# Substitutions in a minibinder against a Streptomyces tetratricopeptide repeat protein

The target was a tetratricopeptide repeat protein from Streptomyces avermitilis.

Target sequence: MSGRHRSLGESAQFTAAIAHYRQLTDLSRLHLGLDHLCTLTARHSLARWRGSAGDAAGAAAALDELVEDHLRVLGPKHPHTLAVRHDLARWREELARDDGLAVE

Starting binder: MSEDEILQDFAEAFQEEVLQIIEKSKLIPPESKEEYIESLKKSLDELLEEAIKEIEENPELSEDQREELKKYYKLIKEQTIKSVEKKFEE

All structures and binding outcomes here were computed, and none was checked by experiment.

## p.Gln15Trp

Gln15, in the binder's first helix, packed against target Cys38. With tryptophan there, the mutant ranked lower than the starting design, which remained the incumbent. No reliable binding arrangement emerged, perhaps because the indole ring was too bulky for the site.

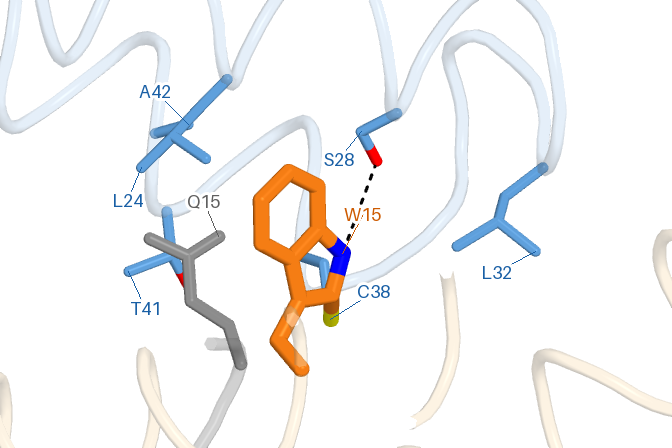
The p.Gln15Trp site near target Leu24, Cys38 and Thr41, with the old side chain gray, the new one orange and target residues blue. Only one of the repeated predictions is pictured each time, with dashes for its possible hydrogen bonds; the description keeps to bonds found in a majority of the models.

## p.Tyr72Trp

In the binder's third helix, Tyr72 lay against target Leu37 and His80 and hydrogen-bonded to Thr41 and the Leu37 backbone. Tryptophan improved predicted binding, and this mutant became the incumbent. Trp72 kept the packing without those hydrogen bonds, suggesting that a broad aromatic face was worth more than the hydroxyl.

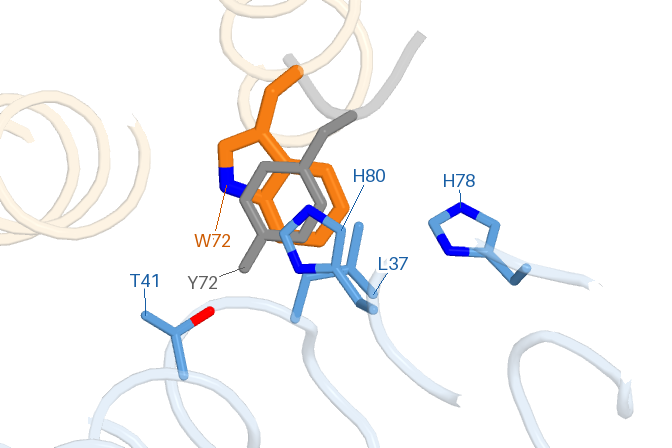
The p.Tyr72Trp substitution beside target Leu37, Thr41 and His80.

## p.Ser83Ala

Further along the third helix, Ser83 touched target Leu32 and hydrogen-bonded to its backbone. Predicted binding was essentially unchanged with alanine, so serine stayed. Ala83 retained only the packing, implying that the hydrogen bond contributed little.

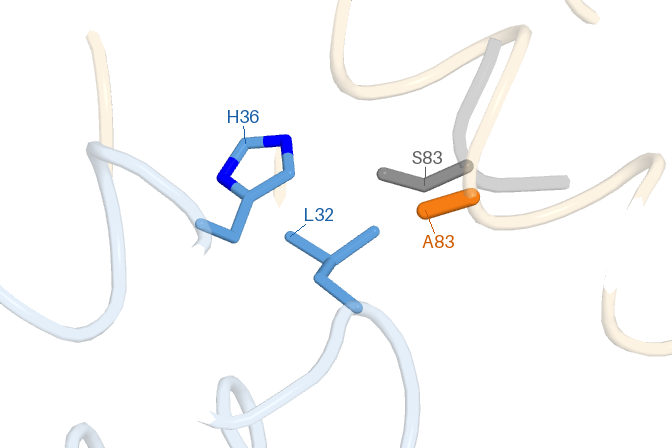
The p.Ser83Ala substitution with target Leu32 and His36.

## p.Trp72Gly

This substitution removed the ring that rested on target Leu37 and His80. The calculation strongly disfavored it. The mutant could not be placed confidently on the target, probably because glycine offers no packing surface and tends to destabilize helices.

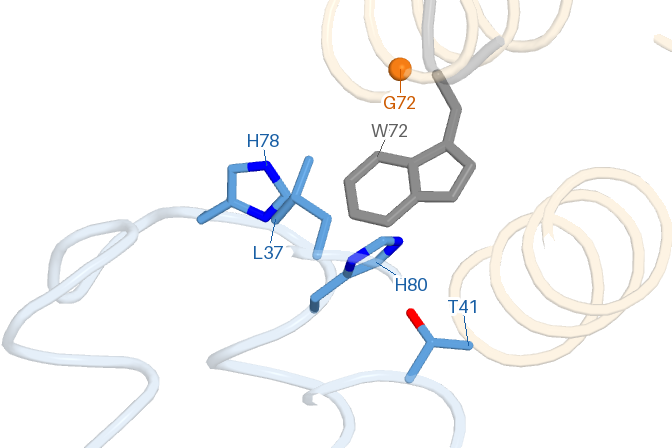
The p.Trp72Gly site among target Leu37, Thr41 and His80.

## p.Glu5Leu and p.Glu12Arg

Both positions lay in the first helix. Glu5 only grazed target Arg48, whereas Glu12 hydrogen-bonded to target Tyr21 and Ser45 and packed against Tyr21. The double mutant ranked lower than the incumbent.

Leu5 brushed target Trp49, and Arg12 lay against His20 and Tyr21 without the hydrogen bonds. The binder shifted, separating its Glu16 from target Leu24 and breaking its Ser83 bond to the Leu32 backbone. Losing the carboxylate at position 12 was a plausible cause, though neither substitution was tested alone.

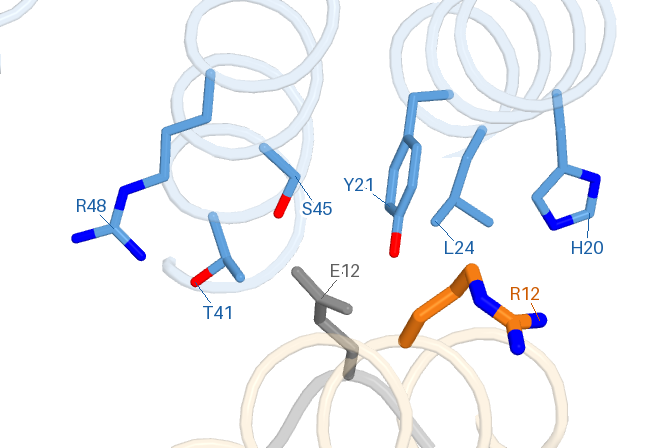
The p.Glu12Arg substitution near target His20, Tyr21 and Ser45.

## p.Ile76Leu and p.Thr80Gln

In the third helix, Ile76 nestled against target His36, Leu37 and Cys38, while Thr80 hydrogen-bonded to His36, partly through backbone. Together the substitutions reduced predicted binding. The binder docked differently, with Leu76 on target Leu24 and Gln80 just reaching His20, Gln23 and Leu24. The original pair may have helped fix its orientation.

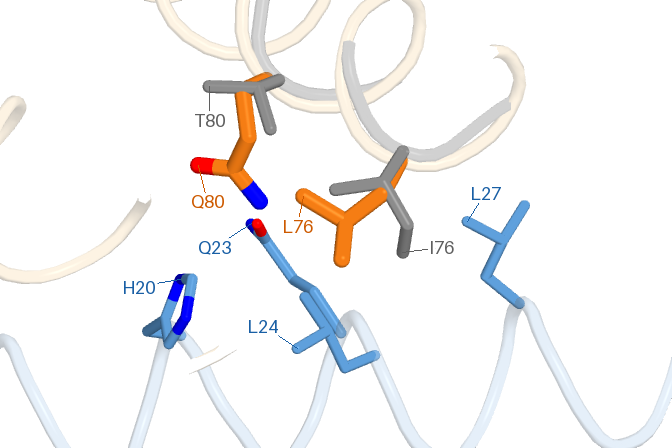
The p.Ile76Leu and p.Thr80Gln substitutions near target His20, Gln23 and Leu24, with the old binder superposed on the new pose.

## p.Glu16Leu

From the first helix, Glu16 hydrogen-bonded to target His20 and packed against Leu24. The leucine mutant ranked lower. It still touched target Leu24 but could not bond to His20, so that polar contact probably mattered more than added hydrophobicity.

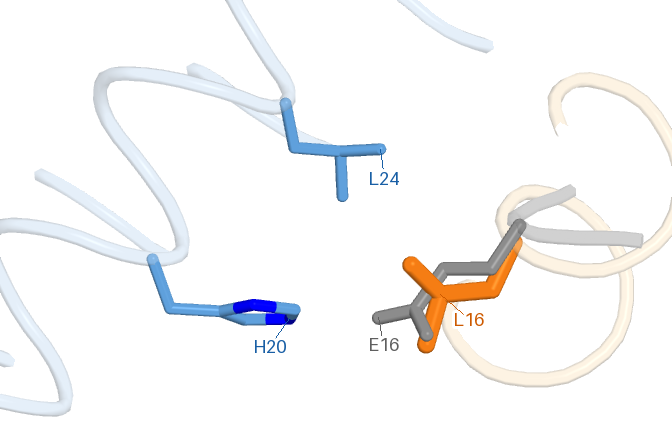
The p.Glu16Leu substitution facing target His20 and Leu24.

## p.Ile76Leu and p.Thr80Leu

Here leucines replaced both Ile76, on target His36, Leu37 and Cys38, and Thr80, the hydrogen-bonding partner of His36. Predicted binding was greatly reduced, and no dependable pose was found. The pair changed the packing shape and removed a hydroxyl, and either could have hurt.

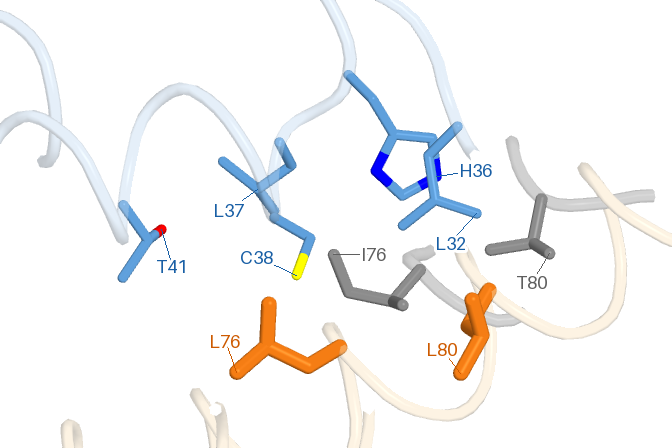
The p.Ile76Leu and p.Thr80Leu substitutions with target His36, Leu37 and Cys38.

## p.Trp72Thr

Threonine took the place of the indole lying on target Leu37 and His80. This mutant ranked far lower and gave no trustworthy complex. As with glycine, a small residue apparently could not cover the surface that an aromatic ring did.

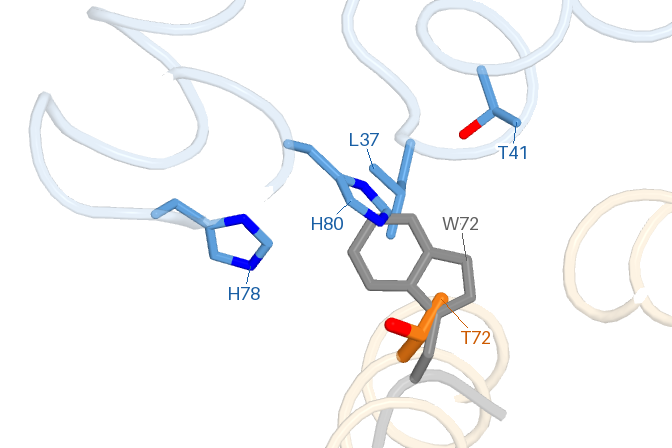
The p.Trp72Thr site beside target Leu37, Thr41 and His80.

## p.Gln15Pro and p.Ile22Thr

In the incumbent's first helix, Gln15 contacted target Cys38 and Thr41, and Ile22 contacted His31. The pair was heavily disfavored by the calculation, which left the binder's position uncertain. Proline interrupts helical hydrogen bonding and was the likelier culprit, but its effect was not separated from threonine's.

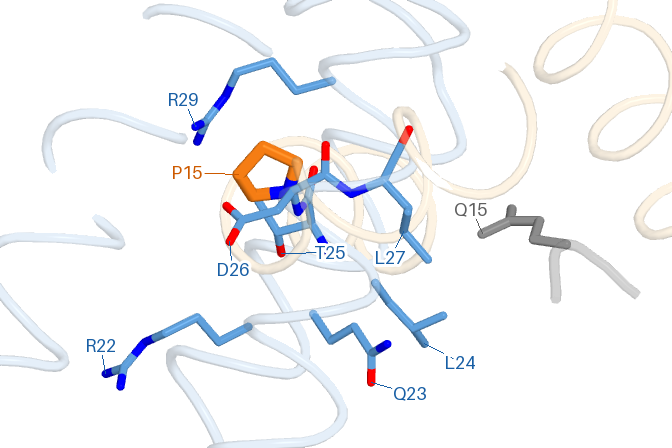
The p.Gln15Pro substitution near target Gln23, Leu24 and Leu27, with the mutant superposed on the earlier design's pose.

## p.Ile22Arg

Ile22, which packed against target His31, was now changed alone to arginine. The mutant ranked about level with the incumbent and was not carried forward. Arg22 hydrogen-bonded to target His20 in a different docking arrangement, so the tie said little about whether arginine suited the original site.

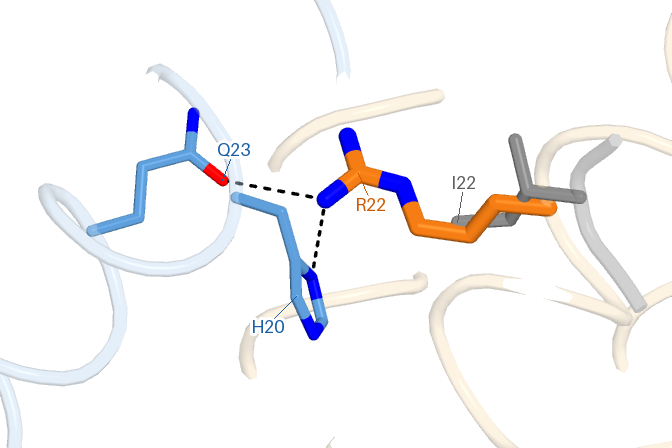
The p.Ile22Arg substitution with target His20 and Gln23, the old binder being superposed on the new pose.

## p.Ile76Leu

This single substitution exchanged the isoleucine on target His36, Leu37 and Cys38 for its isomer. Predicted binding was reduced. Leu76 kept Leu37 and Cys38 but lost His36, while binder Leu19 gained target Leu24. Isoleucine's branching near the backbone seemingly fitted better. The larger drop when p.Thr80Leu accompanied this substitution suggested that Thr80 also mattered.

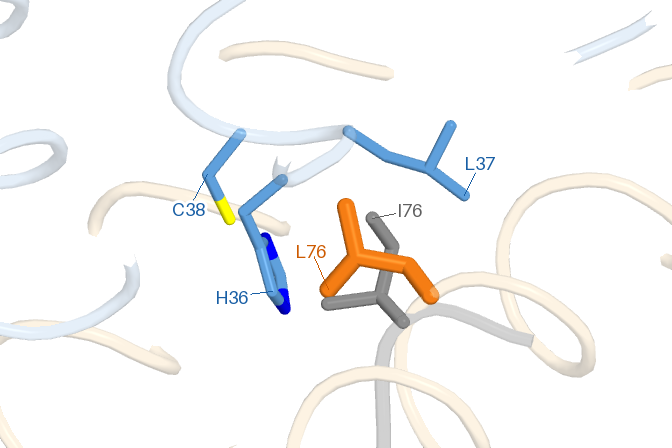
The p.Ile76Leu substitution against target His36, Leu37 and Cys38.

## p.Trp72Tyr and p.Leu75Val

Trp72 packed against target Leu37 and His80, and Leu75, a helical turn away, also touched Leu37. The calculation disfavored the double mutant.

Tyr72 recovered its original contacts, and Val75 still reached target Leu37. Binder Gln15 and Thr80 gained packing on target Leu24 and Leu32 respectively, and binder Glu68 bonded to target His78, but binder Gln79 stopped packing on Leu37. The result agreed with the earlier preference for tryptophan, leaving valine's own effect unknown.

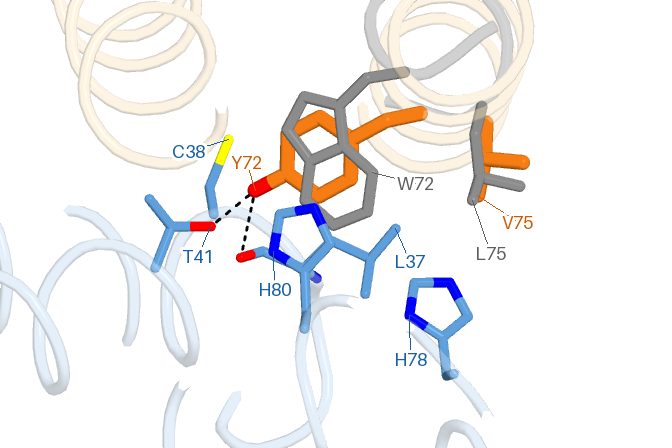
The p.Trp72Tyr and p.Leu75Val substitutions near target Leu37, Thr41 and His80.

## p.Gln8Arg

Early in the first helix, Gln8 hydrogen-bonded to target Ser45 and the Thr41 backbone and leaned on Arg48. Arginine ranked higher and joined Trp72 in the new incumbent. Arg8 gave up those hydrogen bonds and packed against target Arg48, bringing like charges close. Arginines can stack, but these contacts did not clearly explain the gain.

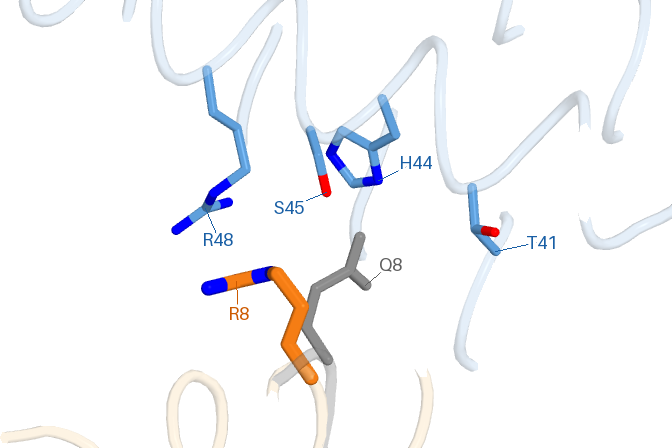
The p.Gln8Arg substitution near target Thr41, Ser45 and Arg48.

## p.Gln15Trp and p.Lys87Glu

Gln15 now packed against target Cys38 and hydrogen-bonded to Thr41. Lys87, late in the third helix, touched target His31 and bonded to the Leu30 backbone. Changing both sharply reduced predicted binding, and no convincing pose remained. Trp15 had already been unfavorable alone. Glutamate cannot donate a hydrogen bond as lysine does, which may have added to the loss.

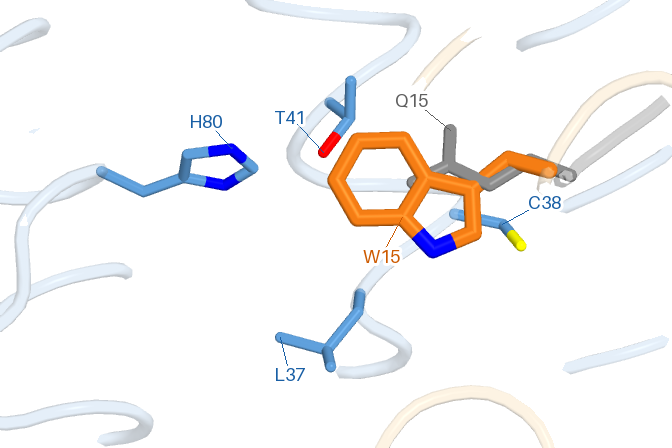
The p.Gln15Trp site with target Leu37, Cys38 and Thr41.

## p.Ala11Glu and p.Ile22Val

In the first helix, Ala11 had no consistent target contact, and Ile22 lay against target His31 and Leu32. The calculation favored this mutant, making it the incumbent.

Glu11 formed a hydrogen bond to target His80, and Val22 preserved isoleucine's contacts, although binder Glu23 lost a hydrogen bond to target His31. The new bond was a plausible source of the gain, but the pairing left the credit unassigned.

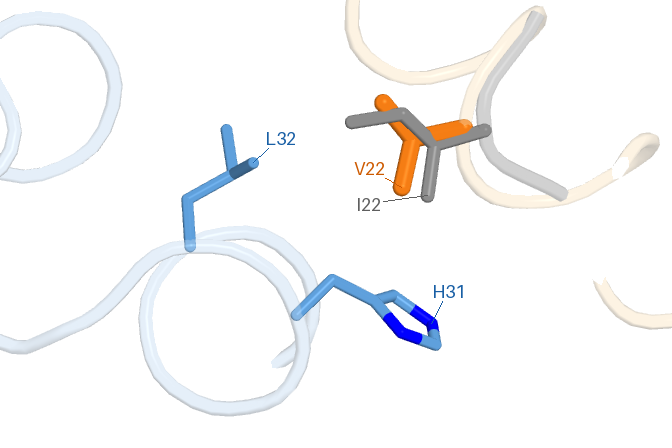
The p.Ile22Val substitution beside target His31 and Leu32.

## p.Gln15Val and p.Leu75Glu

Gln15 packed against target Cys38 and Thr41, and Leu75 against Leu37. With both replaced, predicted binding improved, and both substitutions were kept.

Val15 and Glu75 touched the same partners as their predecessors. Binder Val18 gained target Cys38, while binder Trp72 lost target Leu37, Leu74 and His78. Compact valine may have let the helix settle closer where tryptophan could not, but neither substitution was isolated.

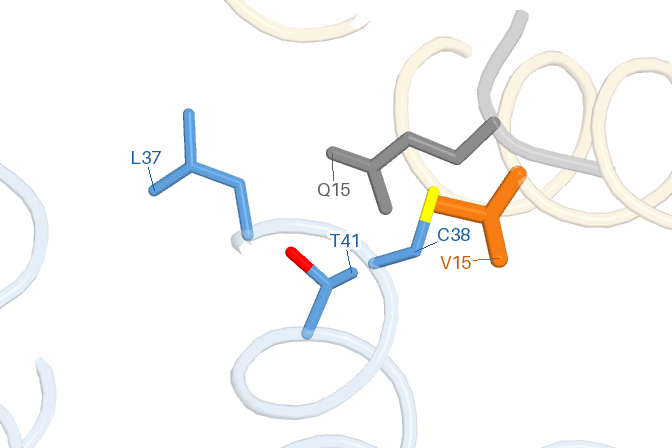
The p.Gln15Val substitution near target Leu37, Cys38 and Thr41.

## The final design and the target's preferences

The best design carried p.Gln8Arg, p.Ala11Glu, p.Gln15Val, p.Ile22Val, p.Tyr72Trp and p.Leu75Glu. It ranked far higher than the start, and its interface was predicted with confidence.

Final binder: MSEDEILRDFEEAFVEEVLQIVEKSKLIPPESKEEYIESLKKSLDELLEEAIKEIEENPELSEDQREELKKWYKEIKEQTIKSVEKKFEE

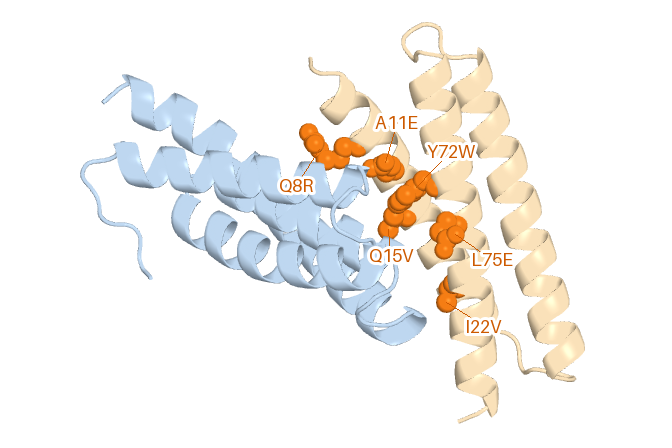
The final complex, with the target pale blue, the binder pale orange and side chains that differ from the start as orange spheres.

On the binder's third helix, the predictions favored a large aromatic residue at position 72, preferably tryptophan, which finally packed against target Thr41 and His80 and hydrogen-bonded to His80. They also favored Ile76 against target His36, Leu37 and Cys38 and, less directly, Thr80 bonding to His36. Position 83 accepted serine or alanine.

On the first helix, the favored design offered glutamates to polar target residues: Glu11 to His80, Glu12 to Tyr21 and Ser45, and Glu16 to His20. It had compact valines at position 15, on target Cys38 and Thr41, and position 22, on His31, with arginine at position 8 beside target Arg48. Support for Glu11, Glu12, both valines and Glu75 came from paired substitutions.

The calculations argued against small residues at position 72, leucine at 16 or 76, and tryptophan at 15. From double mutants only, they also cautioned against proline at 15, arginine at 12 and replacing Thr80 or Lys87.